Scientist: The target is a plasmid stabilization protein from Pseudomonadota, and the site is a helical stretch with neighbouring strands. The binder is a nanobody, numbered sequentially rather than by an antibody scheme.

Target sequence: MRVRLSRRAETDLIEITDFIALDNSERASEFEDGLLEHAHKIAQAPLGYVERPELKKGIRSCAHGAYVIFFTIDDQGVRIERILHGARDLGSSRDSVAPRTSDAELL

Starting nanobody: QVQLVESGGGLVQAGGSLRLSCAASGFTGDIRIVAWYRQAPGKEREWVAAILVSFGLPKYADSVKGRFTISRDNAKNTVYLQMNSLKPEDTAVYYCYVLSSGQYWGQGTQVTVSA

Modelled complex:
Amino acid sequence: MRVRLSRRAETDLIEITDFIALDNSERASEFEDGLLEHAHKIAQAPLGYVERPELKKGIRSCAHGAYVIFFTIDDQGVRIERILHGARDLGSSRDSVAPRTSDAELL
Amino acid sequence: QVQLVESGGGLVQAGGSLRLSCAASGFTGDIRIVAWYRQAPGKEREWVAAILVSFGLPKYADSVKGRFTISRDNAKNTVYLQMNSLKPEDTAVYYCYVLSSGQYWGQGTQVTVSA
Repeated sequence: MRVRLSRRAETDLIEITDFIALDNSERASEFEDGLLEHAHKIAQAPLGYVERPELKKGIRSCAHGAYVIFFTIDDQGVRIERILHGARDLGSSRDSVAPRTSDAELL
Repeated sequence: QVQLVESGGGLVQAGGSLRLSCAASGFTGDIRIVAWYRQAPGKEREWVAAILVSFGLPKYADSVKGRFTISRDNAKNTVYLQMNSLKPEDTAVYYCYVLSSGQYWGQGTQVTVSA
């Protein structure tokens, strides 16, 4: 399935990478590449990701480090809607971040 | 008109503390990133600390982690740098930086740490 970023998600990514680049431009590039690679992985099996209808109809989410990728699926494939900073899930042996109810205001 | 007004610099003994302030005003667009940079004599300007404002997310240069704390006042548009356990190597002109619709710099405030 094809994957693309919404205009808002492109802005999110730019802000995050600019922030990382203040310290380390190589790490900023690695974050951008890793996020785009993760987006392509989502597009391989997008229906396997958790739905969040309490946030917005049709929205799904996936953790990416300290961030959460929000996306929808349409006739053109996967659209990344937002990339937001989330909270770490402390009840897990892995680094995971769960969307919060307040995230609905950003979608 | 955009203004960035820095204050709180001065002379302090090693091991001491200072708190820098940067009052930001006149912005019509969203403030996205706020930061502190510093420049020692004969050196290049270097990044010290920043906040990604949309997330309230702070970040620090390795040389200042655990000693410096960046924060932003909820009453707004004032950024602080709390500098603890100061070392002579921290001696520099400290600059406030804001990313909004463009990049904006303060005039700088001198911090001098004596041995």

How do they meet?

Colleague: All structures and binding changes here are computed, not measured. The binder's Ile33, Ala50, Leu52, Leu57 and Lys59 surround target Phe19, while its Phe55 lies against target Ile16, Tyr67, Leu84 and His85. Binder Arg32 forms a salt bridge with target Glu15, and framework Trp47 rests on target Leu22 and Asp23. Each step edits the best nanobody so far, the parent.

Scientist: Would you expect Phe55 to Leu and Lys59 to Leu to help it engage the target?

Colleague: No, they should hinder engagement, so the parent stays. In CDR2, Phe55 bridges the target's helix and strands, and Lys59 hydrogen-bonds to the backbone of target Phe19 and Ile20. Leucine's side chain cannot make those bonds, which may matter, but the variant has no reliable placement.

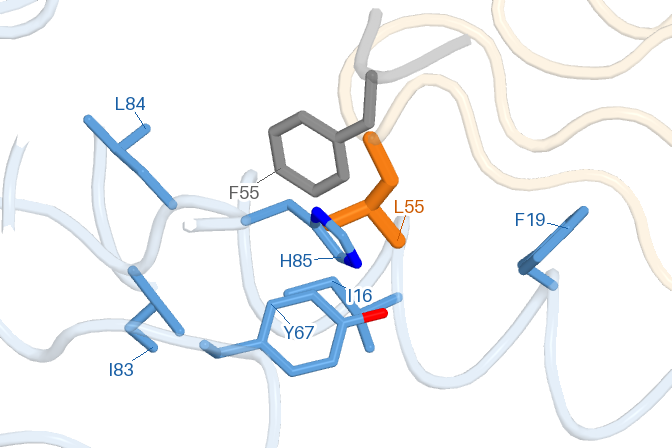
Phe55 to Leu, overlaid on the parent's pose, with the old side chain gray, the new orange, and target residues including Ile16, Tyr67 and His85 blue. Here and below, any dashes link polar atoms that lie close in one sampled model; the text follows the consensus of the predictions, so the two can differ.

Scientist: Can you tell me whether Gly56 to Asp and Leu99 to Lys damage the interface?

Colleague: No, binding likely benefits greatly, and both carry forward. Position 56 makes no stable contact either way. In CDR3, Lys99 grazes target Asp18, where leucine had no lasting contact. Charge attraction may help, but so light a touch hardly explains the gain.

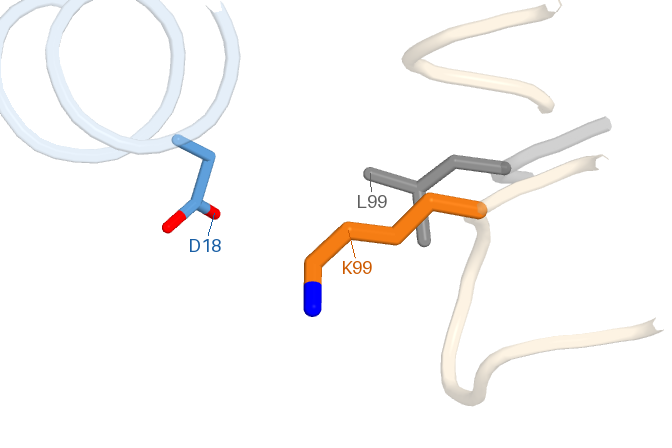
Leu99 to Lys, with target Asp18.

Scientist: Is Ile51 to Leu with Tyr97 to Arg an upgrade over the parent?

Colleague: No, it's a large predicted downgrade. The positions still just brush target Phe19 and Leu22, respectively. Elsewhere, binder Leu52 loses target Glu15 and Ile16, and binder Ser54 loses its hydrogen bond to Glu15, suggesting an indirect disturbance of CDR2.

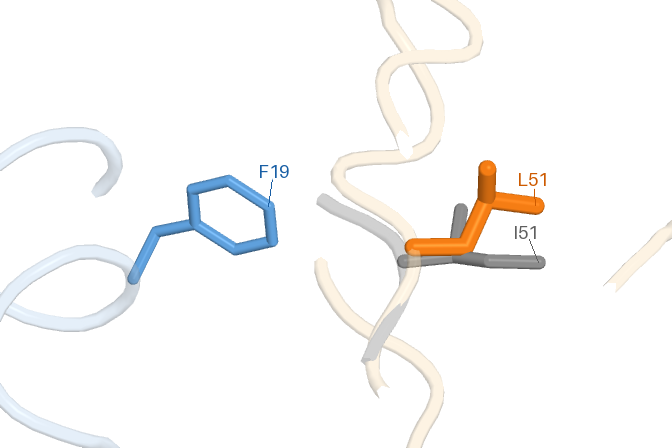
Ile51 to Leu, with target Phe19.

Scientist: Would you expect Leu52 to Phe and Leu57 to Met to help?

Colleague: No, they should hinder engagement badly. The parent's leucines share target Phe19, with Leu52 also meeting Glu15 and Ile16, and Leu57 meeting His85. A bulkier ring might crowd the helix, though the variant's position is too uncertain to tell.

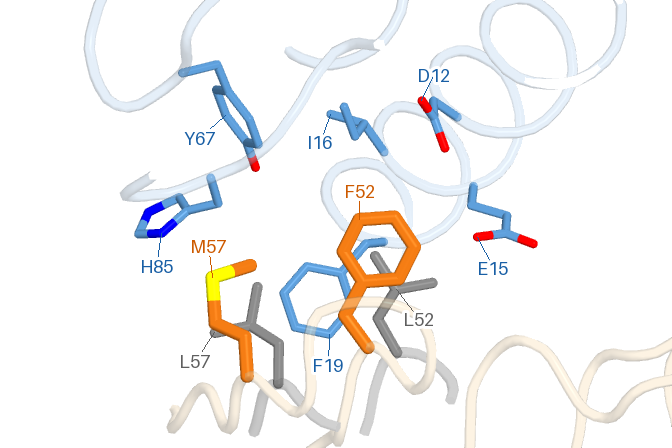
Leu52 to Phe and Leu57 to Met, with target Ile16, Phe19 and His85.

Scientist: Does changing Leu52, Phe55 and Leu57 all to Ile damage the interface?

Colleague: Yes, binding likely suffers severely. The original trio covers the target from Ile16 and Phe19 across to His85, and no dependable arrangement emerges afterwards. Isoleucine is also hydrophobic but branches nearer the backbone, so shape probably matters here.

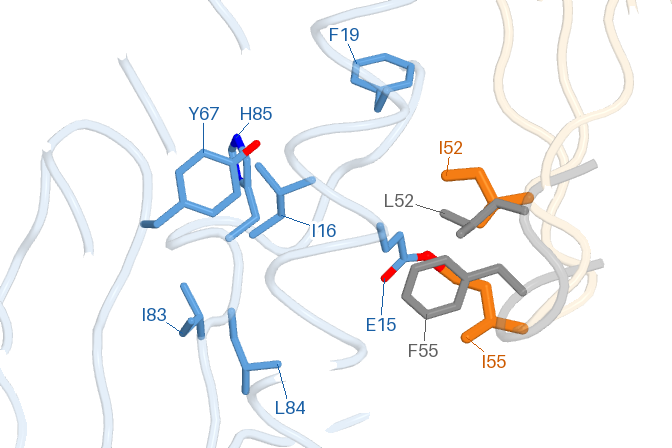
Phe55 to Ile and Leu52 to Ile, with target Ile16, Phe19 and Tyr67.

Scientist: Are Arg32 to Val, Ala35 to Leu and Ser54 to Leu an upgrade?

Colleague: No, they're a steep modelled downgrade, with the new contacts unresolved. In the parent, Arg32 leans on target Glu15, Ser54 hydrogen-bonds to it, and Ala35 has no consistent contact. Losing serine's hydroxyl is one possible cost.

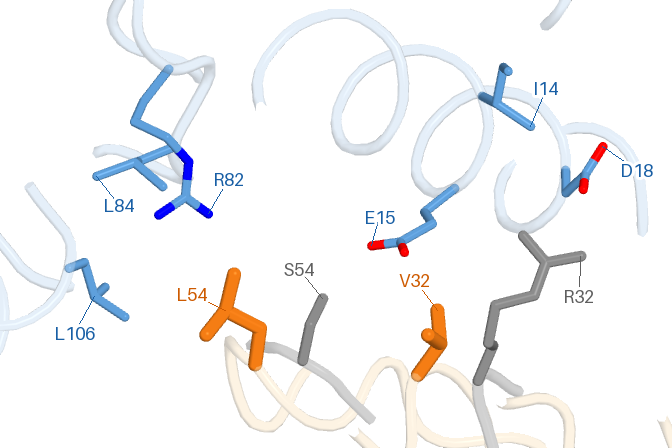
Ser54 to Leu and Arg32 to Val, with target Glu15 and Asp18.

Scientist: Should Arg32 to Pro and Pro58 to Thr help engagement?

Colleague: Yes, they should help, and both join the parent. Pro32 keeps the contact with target Glu15, and position 58 still skims target Phe19. Elsewhere, binder Lys59 gains a salt bridge to target Asp23, and binder Tyr97 settles against target Leu22. Proline restricts the backbone, so the edits may adjust how the loops sit.

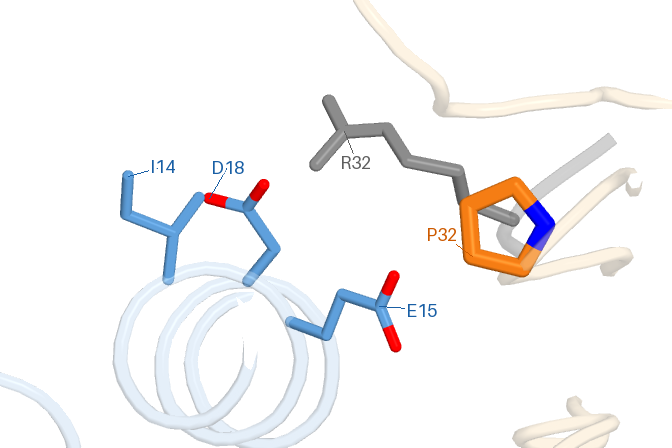
Arg32 to Pro, with target Ile14, Glu15 and Asp18.

Scientist: Can you tell me whether Ala35 to Ile and Phe55 to Ser damage the interface?

Colleague: Yes, binding likely suffers. The nanobody shifts, bringing its Ile35 and Trp47 against target Leu22 while its Tyr97 loses that packing. Ser55 touches target His85 and hydrogen-bonds to its backbone, but gives up Ile16, Tyr67 and Leu84. That lost hydrophobic cover may outweigh the gains.

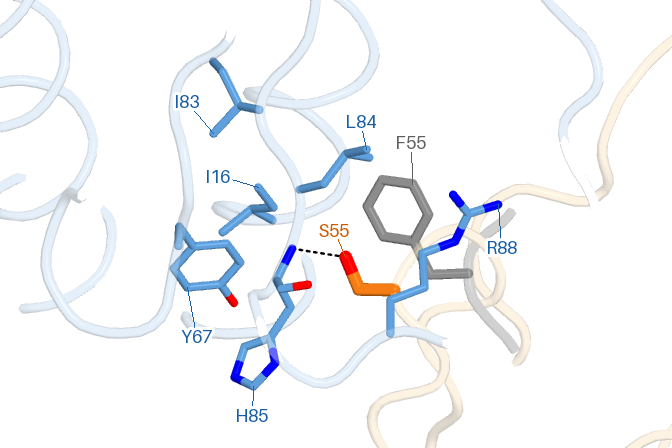
Phe55 to Ser, with target Ile16, Tyr67, Leu84 and His85.

Scientist: Is Ala50 to Ile with Leu52 to Val an upgrade?

Colleague: No, it's predicted to be a major downgrade. Both original residues sit against target Phe19, and Leu52 also reaches Glu15. Enlarging one while shortening the other may spoil that fit, but there is no trustworthy structure to check.

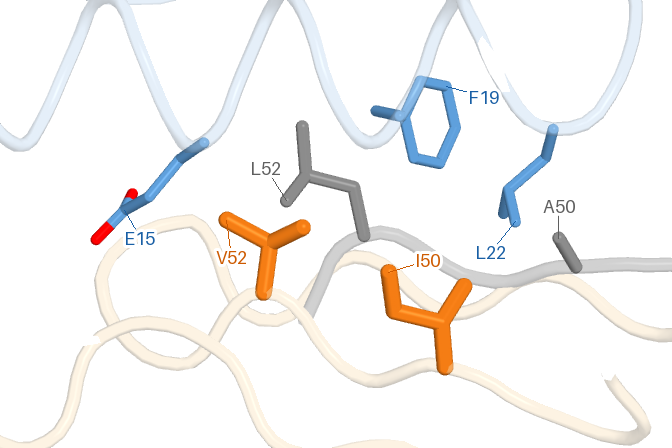
Leu52 to Val and Ala50 to Ile, with target Glu15, Phe19 and Leu22.

Scientist: Would you expect Phe55 to Ala, Leu57 to Phe and Lys99 to Met to help?

Colleague: No, they should strongly hinder engagement. The parent's Lys99 now forms a salt bridge with target Asp18, which neutral methionine cannot do. Alanine removes the ring beside target Tyr67, and Phe57 adds bulk where leucine meets target Phe19. Any could contribute, as the new contacts are uncertain.

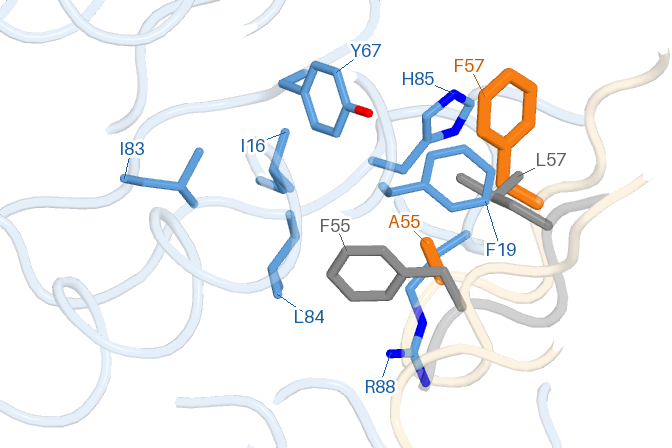
Phe55 to Ala and Leu57 to Phe, with target Phe19, Tyr67 and His85.

Scientist: Do Ala50 to Asn, Ile51 to Ala and Tyr97 to Leu damage the interface?

Colleague: Yes, binding likely suffers heavily. Positions 51 and 97 keep their contacts. Asn50 stays on target Phe19, reaches Leu22 and hydrogen-bonds to the Phe19 backbone, while binder Lys59 loses its bond there. The new bond may merely displace an existing one.

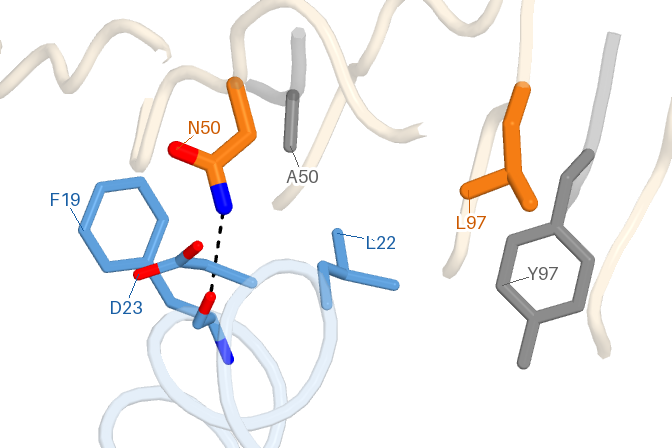
Ala50 to Asn and Tyr97 to Leu, with target Phe19, Leu22 and Asp23.

Scientist: Is Leu52 to Pro with Lys99 to Tyr an upgrade?

Colleague: No, it's a large computed downgrade, without a convincing binding arrangement. Proline may distort CDR2 where leucine meets target Glu15 and Phe19, and tyrosine lacks the charge that pairs with target Asp18.

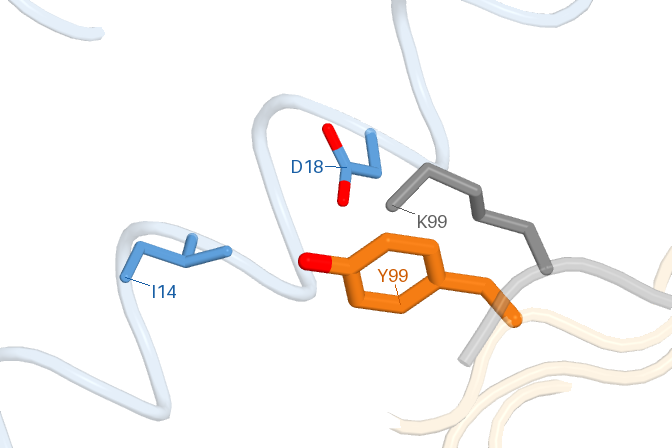
Lys99 to Tyr, with target Ile14 and Asp18.

Scientist: Would Phe55 to Pro and Leu57 to Ile help engagement?

Colleague: No, they should hinder it. Ile57 retains target Phe19 and His85, but Pro55 keeps only His85. Its compact ring seems unable to reach target Ile16, Tyr67 and Leu84 as phenylalanine does.

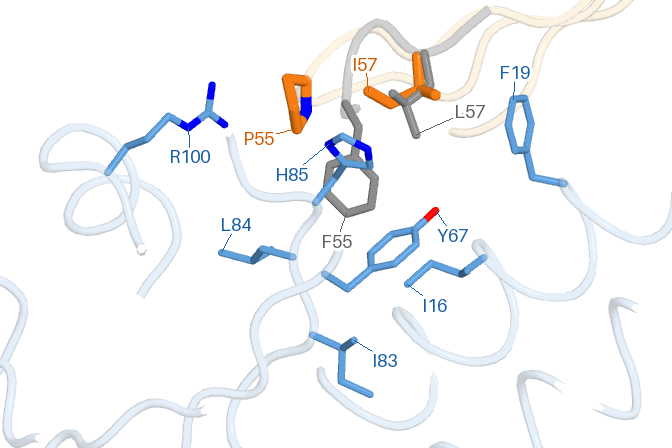
Phe55 to Pro and Leu57 to Ile, with target Ile16, Phe19 and His85.

Scientist: Can you tell me whether Leu57 to Thr and Lys59 to Met damage the interface?

Colleague: Yes, binding likely suffers greatly. Thr57 still meets target Phe19 and His85, though with less hydrophobic surface. Met59 touches target Phe19 and Asp23 but loses the backbone hydrogen bond and the salt bridge, suggesting that packing cannot replace lysine's charged tip.

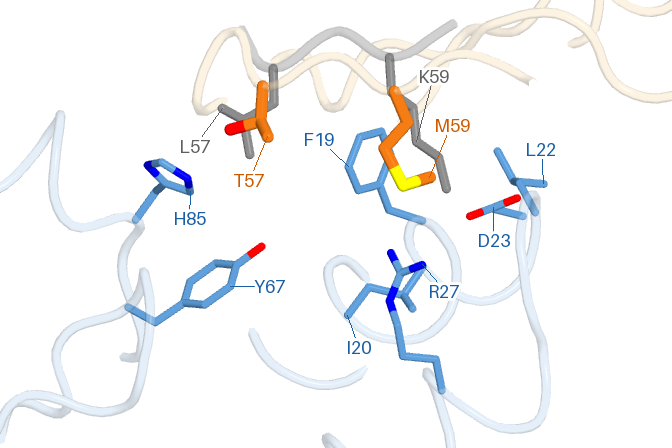
Lys59 to Met and Leu57 to Thr, with target Phe19, Asp23 and His85.

Scientist: Are Ala35 to Pro and Leu57 to Pro an upgrade?

Colleague: No, a sharp downgrade is expected. In the parent, Ala35 only grazes target Leu22, while Leu57 lies against target Phe19 and His85. Prolines could disrupt the backbone supporting this face, although the variant cannot be placed reliably.

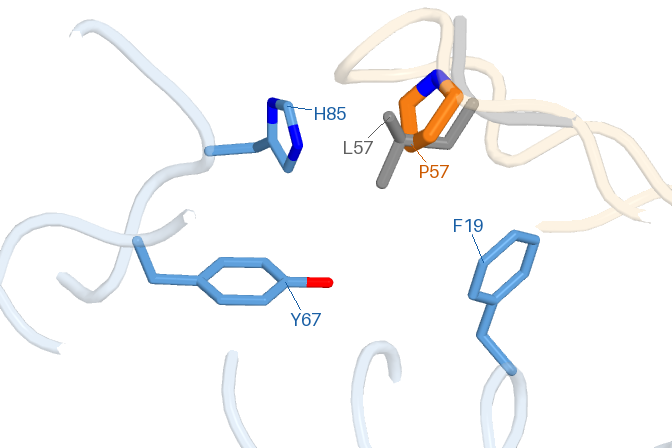
Leu57 to Pro, with target Phe19, Tyr67 and His85.

Scientist: Would you expect Leu52 to His and Phe55 to Tyr to help?

Colleague: No, they should hinder engagement severely. His52 keeps target Phe19 but loses Glu15. Tyr55 keeps target Leu84 and His85 but trades Ile16 and Tyr67 for Arg88. Although binder Trp47 gains target Leu22, the more polar rings may suit this largely hydrophobic patch poorly.

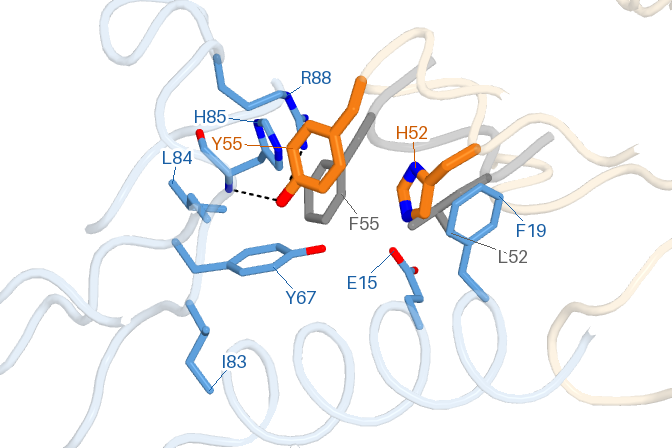
Phe55 to Tyr and Leu52 to His, with target Phe19, His85 and Arg88.

Scientist: Do Pro32 to Tyr, Ala35 to Phe and Ile51 to Val damage the interface?

Colleague: Yes, binding likely suffers badly. Pro32 rests on target Glu15, while Ala35 and Ile51 only brush target Leu22 and Phe19. Two large rings may be hard to accommodate, but the resulting geometry is unclear.

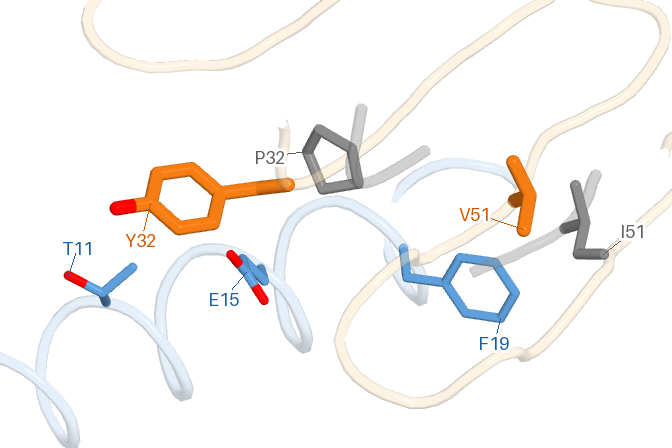
Pro32 to Tyr and Ile51 to Val, with target Thr11, Glu15 and Phe19.

Scientist: Are Gly29 to His, Asp30 to Pro and Phe55 to Met an upgrade?

Colleague: Yes, they're a predicted upgrade, and all three carry forward. Met55 keeps target Ile16, Tyr67, Leu84 and His85 and adds Asp12, perhaps because its flexible chain follows the surface. Positions 29 and 30 make no stable contact before or after, but could help by shaping CDR1.

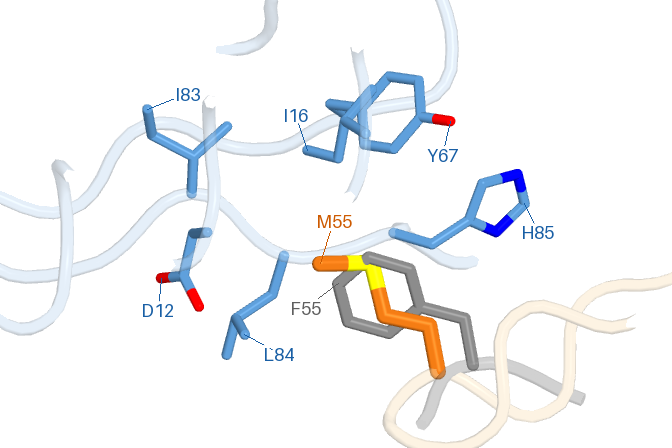
Phe55 to Met, with target Asp12, Ile16, Tyr67 and His85.

Scientist: Would you expect Pro32 to Val, Ile33 to Leu and Leu52 to Asn to help?

Colleague: No, they should greatly hinder engagement. Val32 keeps target Glu15, but Leu33 loses target Asp18, and Asn52 loses target Glu15 and Ile16. Binder Ala50 and Tyr97 also lose their packing, and binder Lys59 its bond to target Ile20, suggesting a loosening along the helix.

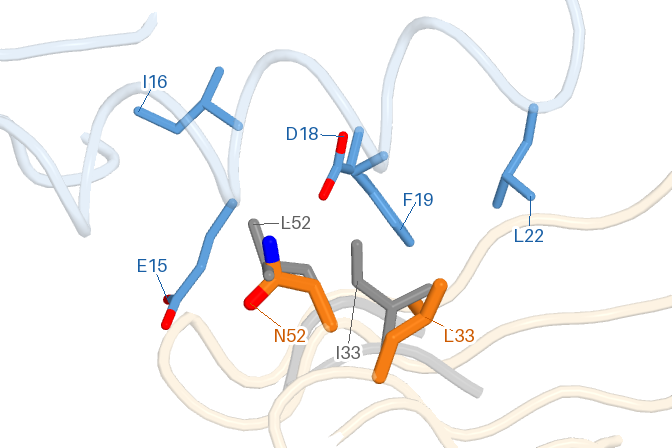
Leu52 to Asn and Ile33 to Leu, with target Glu15, Ile16, Asp18 and Phe19.

Scientist: Which design comes out best overall?

Colleague: The one combining Gly29 to His, Asp30 to Pro, Arg32 to Pro, Phe55 to Met, Gly56 to Asp, Pro58 to Thr and Leu99 to Lys. It is predicted to bind far better than the start, with a confidently modelled interface.

Its sequence: QVQLVESGGGLVQAGGSLRLSCAASGFTHPIPIVAWYRQAPGKEREWVAAILVSMDLTKYADSVKGRFTISRDNAKNTVYLQMNSLKPEDTAVYYCYVKSSGQYWGQGTQVTVSA

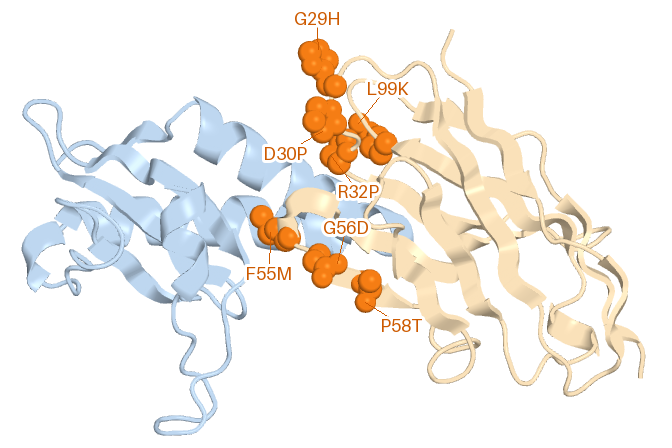
The final complex, with the target pale blue, the binder pale orange and side chains that differ from the start as orange spheres.

Scientist: So what does this target want from a binder?

Colleague: Since the edits come in groups, individual preferences are inferences. The predictions favor a close hydrophobic fit around target Phe19, built from binder Ile33, a small Ala50 and leucines at 52 and 57. At binder position 55 they favor methionine or phenylalanine, reaching from target Ile16 to His85, while binder Tyr97 covers target Leu22.

They also favor partners for the helix's acidic residues: binder Ser54 for target Glu15, Lys99 for Asp18, and Lys59 for Asp23 and the nearby backbone. They argue against replacing either leucine, removing those lysine charges, enlarging positions 35 or 50, or putting a short or more polar side chain at 55.